Designing a minibinder against a protein-tyrosine phosphatase

The target was a protein-tyrosine phosphatase from Eubacteriaceae.

Target sequence: MKNILFVCTGNTCRSSMAEGIMKDLLKGEDIIIKSAGTDVFFSEPANQKAIDVMSKMGIDIRNHISQILTEELIEEADLILTMTHYHTDSVIRKYAKAIEKTFTLKEYLSLLLEKKGRTQDPDYQLNIDQMNLADPYGQSIGVYRETAKEIKRILEKILKLVL

Starting binder sequence: NKYSIRYEILVRKLFALLGFFLEKEKKDGEEVKKDYPFFDEISEILEELKKNPNEKTFEKVEKVIKKYADYFEELKKKQ

Predicted structure:
């Protein structure tokens, strides 16, 4: 696994934070981390609340520029991690061959837990409809902070299960 | 108890493929009607998955998913 793509709607909040967190966790690894949005009209920086929350976590995403999800990005990715089932459907609609490598973050974590026989873990016990990450856009910095903490928790747990 | 997460994901992906089929039917009319055996195969594999949610069935479902993902990509290139 050498290329991971994170996907959300605008690529300025959830997926930009996920990219920054994963790059930080994988410092020194030969793994490409990218992110994209399903609805990007023009390139823009990450949301300022996302930048501020990441800075408090020691992660600099000030150089992030949002980009539209393309078939090339999808094809290049070995694993595509989305924030919601809607985003997963959008990826597959754009490039149906991605269907085998596209999951929400919470789905992918749940699959790894099942593979390890850890079916009592609360992250495995979620119903499939509970495996979306809520959009913090338009909400307080506190909501952004909780979103970032949840993304980091999930990604740390994923890496612990694969490494 | 409930079905495994792998079962749940496979069900969602089969329905995503059905949704793509229905979208193409709305746009292409007669062309999409040629793909009607696809709908029967998805319906049959959904029933088998429900009856036998085990590793052998999961692998079979994954092959059906890949087959039709490849097929819809080929149709898209012809458009």
């Amino acid at each position: 696994m050498k290329n991971i793509l994170f996907v959300c709607t605008g690529n300025t909040c959830r997926s930009s934070m996920a990219e920054g967190i994963m790059k930080d966790l994988l410092k020194g690894e030969d793994i490409i981390i990218k992110s994209a949005g399903t609805d990007v009209f023009f390139s823009e920086p990450a949301n300022q609340k996302a930048i501020d929350v990441m800075s408090k976590m020691g992660i600099d995403i000030r150089n992030h520029i949002s980009q539209i999800l393309t078939e090339e990005l999808i094809e290049e990715a070995d694993l595509i991690l989305t924030m919601t089932h809607y985003h997963t459907d959008s990826v597959i609609r754009k490039y149906a061959k991605a269907i085998e490598k596209t999951f929400t973050l919470k789905e992918y974590l749940s699959l790894l837990l099942e593979k390890k026989g850890r079916t009592q873990d609360p992250d495995y016990q979620l119903n499939i409809d509970q495996m979306n990450l809520a959009d913090p856009y338009g909400q307080s910095i506190g909501v952004y902070r909780e979103t970032a903490k949840e993304i980091k928790r999930i990604l740390e747990k994923i890496l612990k299960l694969v490494l | 108890n409930k079905y495994s997460i792998r079962y749940e994901i496979l069900v969602r992906k089969l329905f995503a493929l059905l949704g793509f089929f229905l979208e193409k039917e709305k746009k292409d009319g007669e062309e999409v009607k040629k793909d009607y055996p696809f709908f029967d195969e998805i319906s049959e594999i959904l029933e088998e998955l429900k009856k036998n949610p085990n590793e052998k069935t999961f692998e079979k479902v994954e092959k059906v998913i890949k087959k039709y993902a490849d097929y819809f990509e080929e149709l898209k290139k012809k458009q």

All structures and binding outcomes described here were predicted by computation, and none was measured.

The first variant was R6E/F20S/E23Q, all in helix 1 of the binder. R6 had grazed target L111 and E114, F20 had rested against target I92 and R93, and E23 had formed a salt bridge with that same arginine. Relative to the starting design, the combination was predicted to be detrimental to binding. E6 came close to the like-charged target E114, S20 kept only target R93, and Q23 had no lasting partner. The binder also shifted, and I65, K66 and A69 in its helix 3 lost their contacts. Any of the replacements could have contributed. The starting design remained the incumbent, the best design so far.

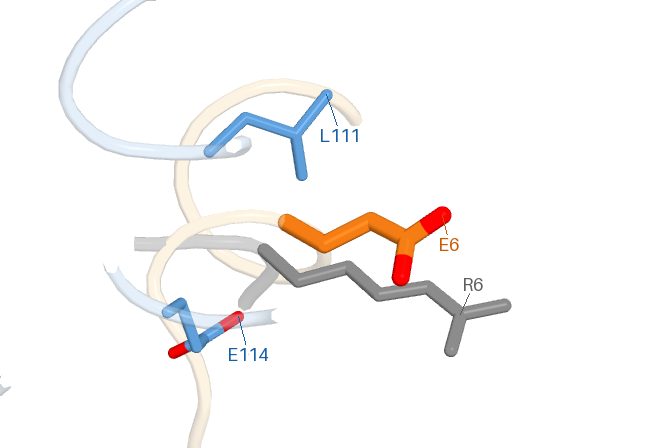
R6E beside target L111 and E114, with the old side chain in gray, the new one in orange and target residues in blue. The close-ups each come from a single predicted structure, whose polar contacts are dashed; a bond that most other predictions lack is treated as absent in the text.

Next came I9K, at a helix 1 isoleucine that had nestled against target F103, E107 and L111. Predicted engagement of the target waned sharply, and the replacement was dropped. The variant could not be placed reliably on the target, so its contacts were unknown. A charge was probably costly to bury beside phenylalanine and leucine, even with a glutamate nearby.

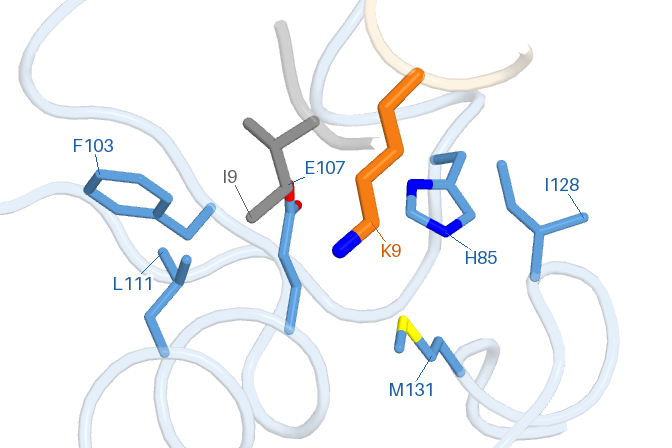
I9K among target F103, E107, L111 and their neighbours.

R6E was then tried alone, replacing the arginine that had lightly touched target L111 and E114. Computed binding was worse than that of the incumbent, which stayed. E6 lay against target L111 and made a backbone hydrogen bond with target E114, but also brought two negative charges together. Contacts changed elsewhere too, and binder E23 lost its salt bridge to target R93. Uncompensated repulsion between the glutamates was a plausible cause.

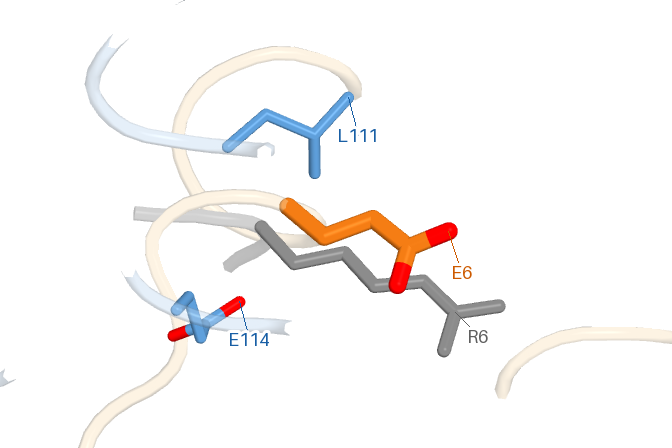
R6E with target L111 and E114.

S4R/E8S/F20M changed three helix 1 positions. S4 had only brushed target E114 and Y124, E8 had leaned on target I128, and F20 had covered target I92 and R93. In this variant, the modelled bond with the target was stronger, and it became the incumbent. R4 made a backbone hydrogen bond with target E114 and hydrogen bonded to the main chain of target Y124 and L126. S8 still met target I128, while M20 kept the phenylalanine's partners and added target A96. Binder R12 also gained a salt bridge to target E107. Arginine's reach and methionine's flexibility may both have helped, but no replacement was tested alone.

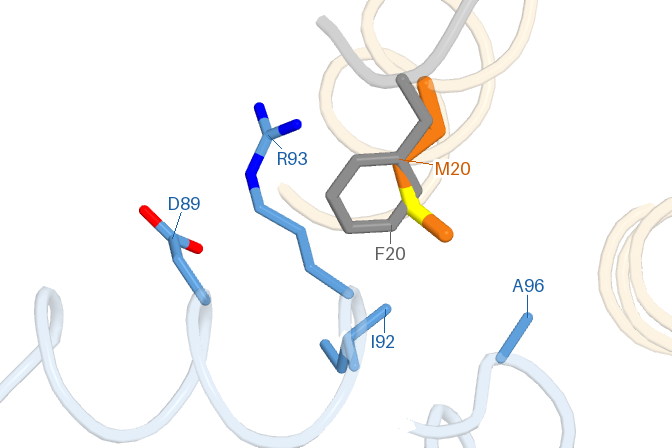
F20M beside target D89, I92, R93 and A96.

I9V shortened the helix 1 side chain that sat against target F103, E107 and L111. With it introduced, predicted affinity held steady, and the incumbent was kept. Valine reached the same partners, suggesting that this site could accept a slightly smaller side chain provided it stayed nonpolar.

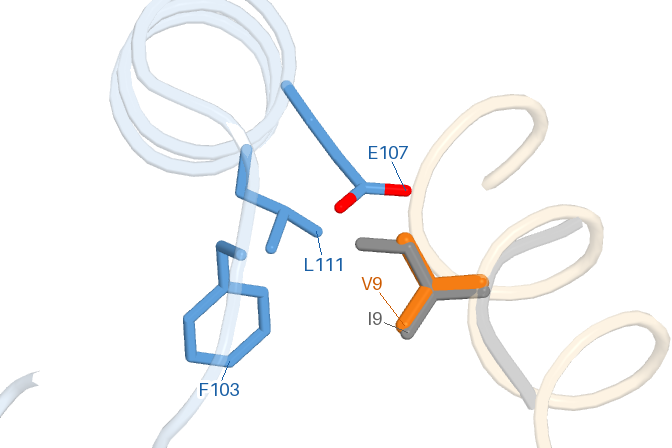
I9V against target F103, E107 and L111.

Y3K/R12K/K13E altered one loop residue and two in helix 1. Y3 had skimmed target E114. R12 had packed and hydrogen bonded with target H85 while pairing with target E107, and K13 had lain against target I99 and hydrogen bonded to its backbone. The set was predicted to be highly detrimental relative to the incumbent and was discarded. No trustworthy arrangement of the complex emerged. K13E was a reasonable suspect, since a glutamate side chain cannot donate a hydrogen bond to a backbone carbonyl as lysine can, but its effect was not separated from the others.

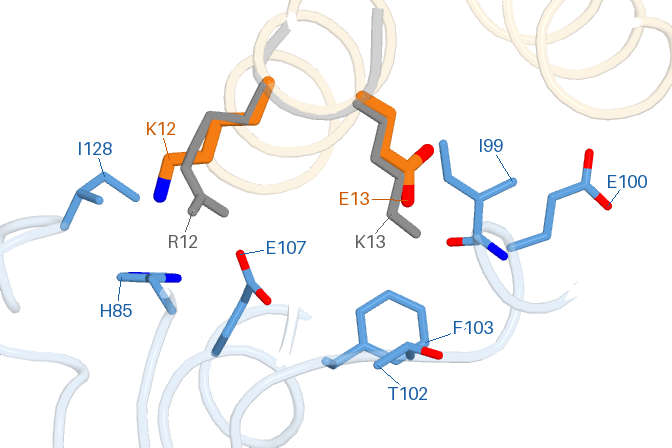
R12K and K13E, overlaid on the earlier design's pose, near target H85, I99, E100, T102 and E107.

R12F put an aromatic ring in place of the arginine that contacted target H85 and E107. Modelled engagement persisted essentially unchanged, so R12 stayed. F12 packed against target H85 and T88 with no salt bridge, and binder K76 lost its own bridge to target E71. The ring's packing may have made up for the missing polar contacts.

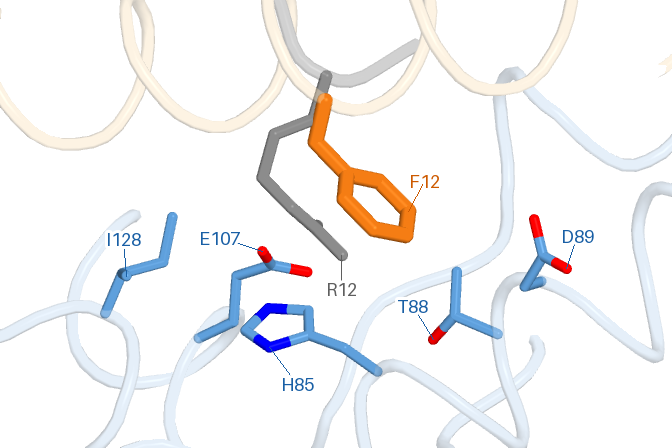
R12F near target H85, T88 and E107.

I5M replaced a helix 1 isoleucine that touched target S110, L111, E114 and Y124. Predicted binding afterwards was on par with that of the incumbent, which was retained. Methionine preserved those contacts and a backbone hydrogen bond with target E114, and extended to target E107 and M131. The wider reach brought no clear benefit, perhaps because a flexible chain costs more to hold still.

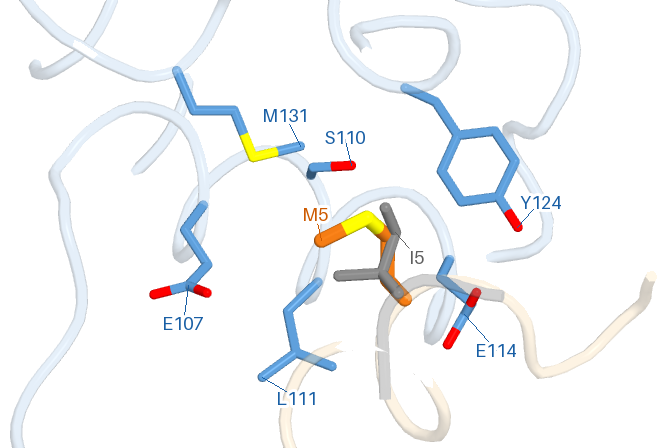
I5M among target E107, S110, L111, E114, Y124 and M131.

S8Y/R12F/F72Y involved two helices. In helix 1, S8 had touched target I128 and R12 had engaged target H85 and E107, while F72 in helix 3 had rested on target A96. The computed bond with the target was about as strong as in the incumbent, and the variant was set aside. Y8 scarcely reached target I128, F12 again met target H85 and T88, and Y72 stayed on target A96. The added bulk at position 8 apparently found little to pack against.

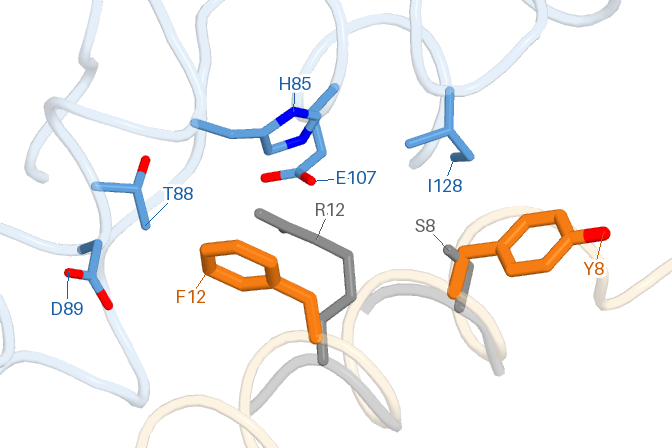
R12F and S8Y with target H85, T88, E107 and I128.

A16L enlarged a helix 1 alanine that had made no consistent contact with the target. With this replacement, predicted affinity rose, and the variant became the incumbent. L16 packed against D89, I92 and R93 on a target helix. Leucine probably filled space that alanine could not reach, meeting the isoleucine and the hydrocarbon portions of the two charged residues. Because it was the only change, the gain could be assigned to it.

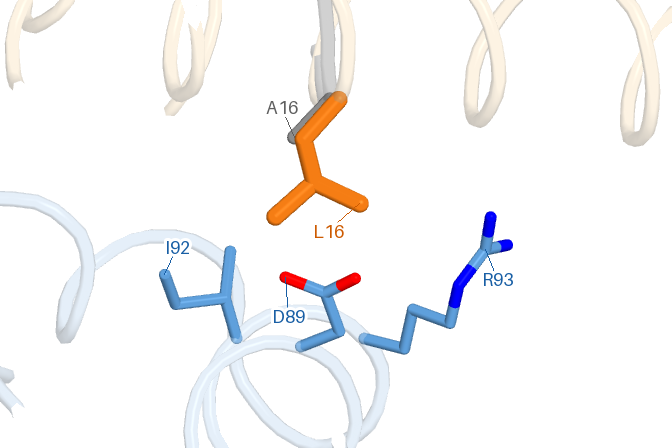
A16L beside target D89, I92 and R93.

I9V/E23D/E62K followed. I9 had sat against target F103, E107 and L111, E23 had paired with target R93, and E62 in helix 3 had lacked a regular partner. Relative to the incumbent, the set was predicted to be neutral, and it was not adopted. V9 kept its packing, D23 kept the salt bridge, and K62 remained unengaged. A shorter acid seemed sufficient to reach the target arginine.

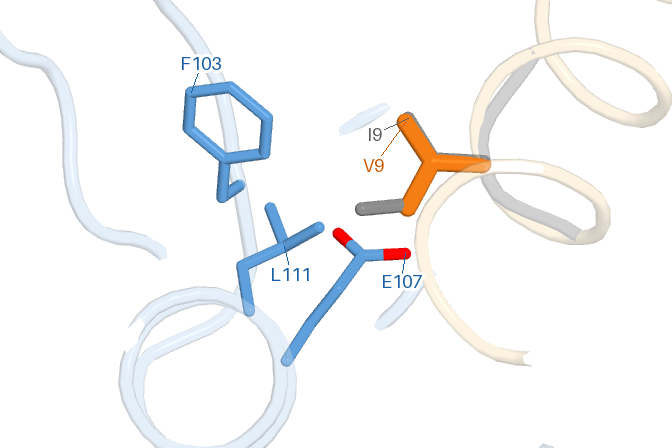
I9V with target F103, E107 and L111.

R4K exchanged the helix 1 arginine that hydrogen bonded to target E114, Y124 and L126, in each case through backbone atoms. Predicted engagement stayed much the same, and R4 was retained. Lysine lost the bond to target L126, kept the others and packed against target Y124. Either long, positive hydrogen bond donor appeared to suit this spot.

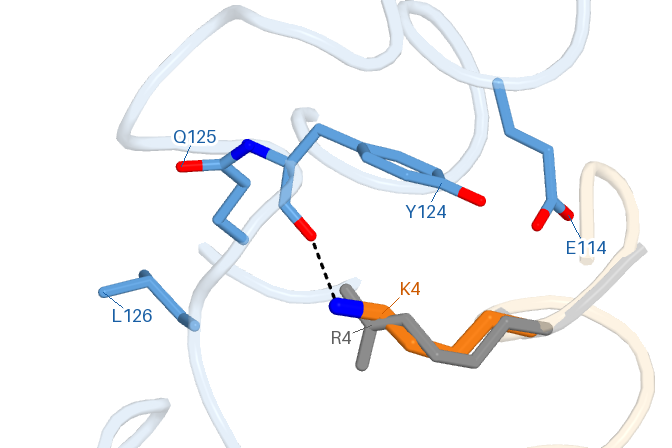
R4K near target E114, Y124, Q125 and L126.

Y3G/I9V/E31F combined two loop replacements with valine at position 9. Y3 had grazed target E114, I9 had contacted target F103, E107 and L111, and E31 had held no stable contact. Expected binding was on par with that of the incumbent, which stood. The new residues behaved much like the old, although binder R12 lost its salt bridge to target E107. The two loop side chains probably contributed little.

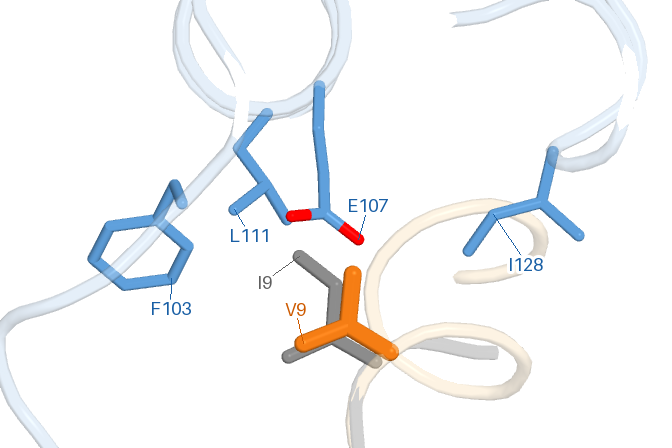
I9V among target F103, E107, L111 and I128.

Y3G/R6E/K78A came next. Y3 had been marginal at target E114, and K78 in helix 3 had had no steady partner. R6 by now lay against target L111 and made a backbone hydrogen bond with target E114. The variant's modelled bond with the target was about as strong as the incumbent's, and nothing was carried forward. G3 and A78 added no contacts, and binder R12 lost its salt bridge. E6 kept the arginine's contacts and again approached the negative charge of target E114, but this time also paired with target K115. That pairing may have offset the repulsion, though the accompanying replacements and the changed incumbent could also explain the difference from R6E alone.

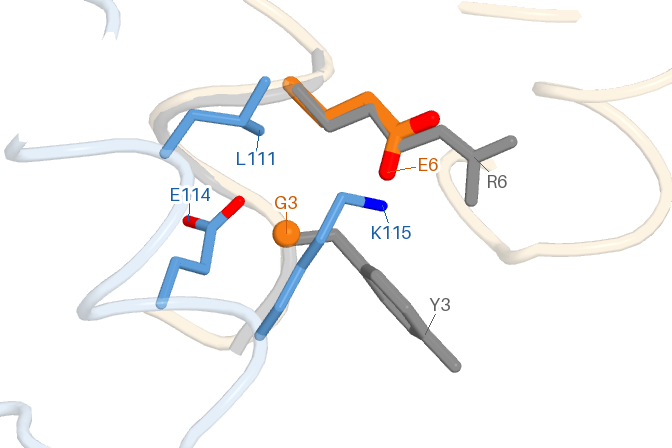
R6E and Y3G near target L111, E114 and K115.

K76R changed a helix 3 lysine that formed a salt bridge with target E71 and a hydrogen bond to the backbone of target K94. With arginine introduced, computed affinity held steady, and K76 stayed. R76 preserved the salt bridge but not the hydrogen bond, which suggested that the latter was dispensable.

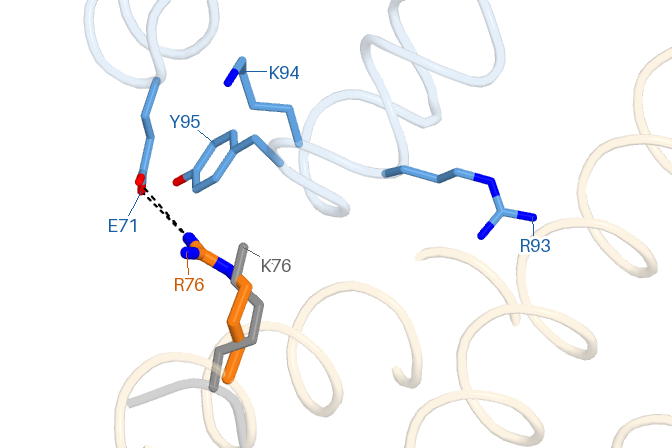
K76R beside target E71, R93, K94 and Y95.

Y3G alone removed the loop side chain that had brushed target E114. It was predicted to be neutral relative to the incumbent and was not kept. G3 remained at the fringe of the interface, and binder R12 again lost its bridge to target E107. Neither the tyrosine ring nor that bridge appeared essential.

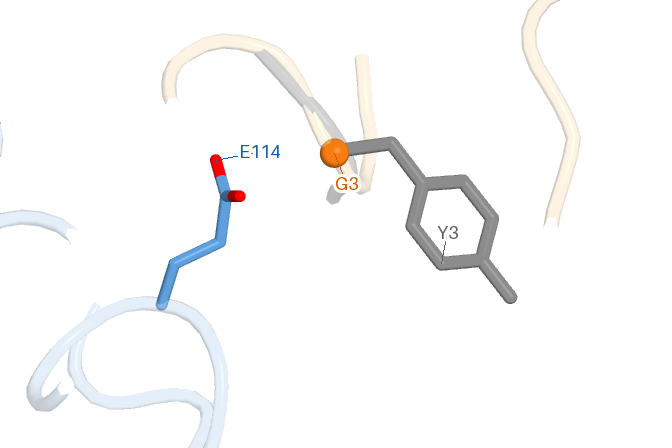
Y3G next to target E114.

I9V/F15N/I45M altered the isoleucine facing target F103, E107 and L111, along with F15 in helix 1 and I45 in helix 2, neither of which had a persistent target contact. Predicted engagement was essentially unchanged, leaving the incumbent in place. V9 kept the same partners, while N15 and M45 stayed out of the interface, which probably explained the tolerance.

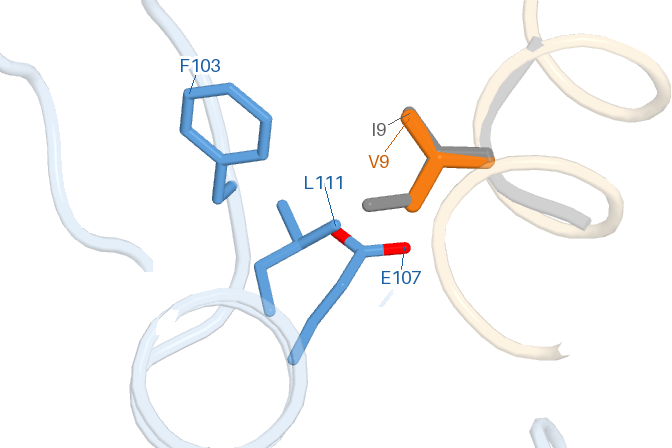
I9V facing target F103, E107 and L111.

The best design overall carried S4R/E8S/A16L/F20M and was predicted to bind far better than the start, with a confidently modelled interface.

Final binder sequence: NKYRIRYSILVRKLFLLLGMFLEKEKKDGEEVKKDYPFFDEISEILEELKKNPNEKTFEKVEKVIKKYADYFEELKKKQ

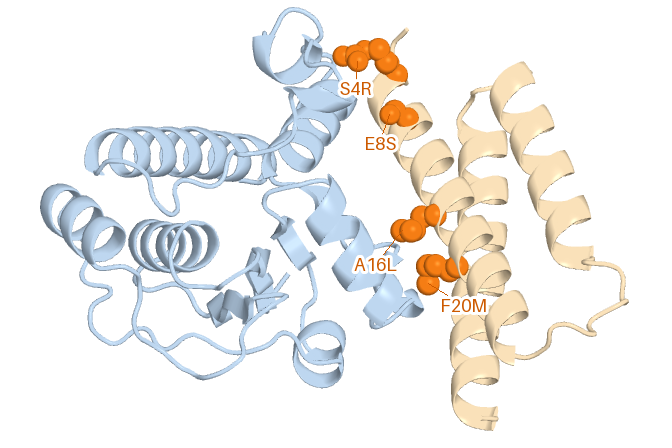
The whole final complex, with the target in pale blue, the binder in pale orange and the side chains of S4R/E8S/A16L/F20M as orange spheres.

The predictions favored an interface carried mainly by binder helix 1. Nonpolar side chains suited its packing sites: isoleucine or methionine at position 5 against target L111 and Y124, isoleucine or valine at 9 against target F103 and L111, and leucine at 16 with methionine at 20 over target I92 and R93. Leucine 16 was the only gain traced to a single replacement. Around these sites, the favored designs had arginine or lysine at 4 and lysine at 13 bonding to the target backbone, arginine or phenylalanine at 12 against target H85, and an acid at 23 for target R93. Binder helix 3 added packing through I65, K66, A69, F72 and E73 along the target stretch from Y95 to E100, with a positive residue at 76 for target E71.

The predictions argued most clearly against lysine at position 9, and also against glutamate at 6 when it had no compensating partner. Reversing the charge at 13, or shrinking 20 while neutralizing 23, occurred only in combinations predicted to bind worse, so these changes remained risks with uncertain individual effects.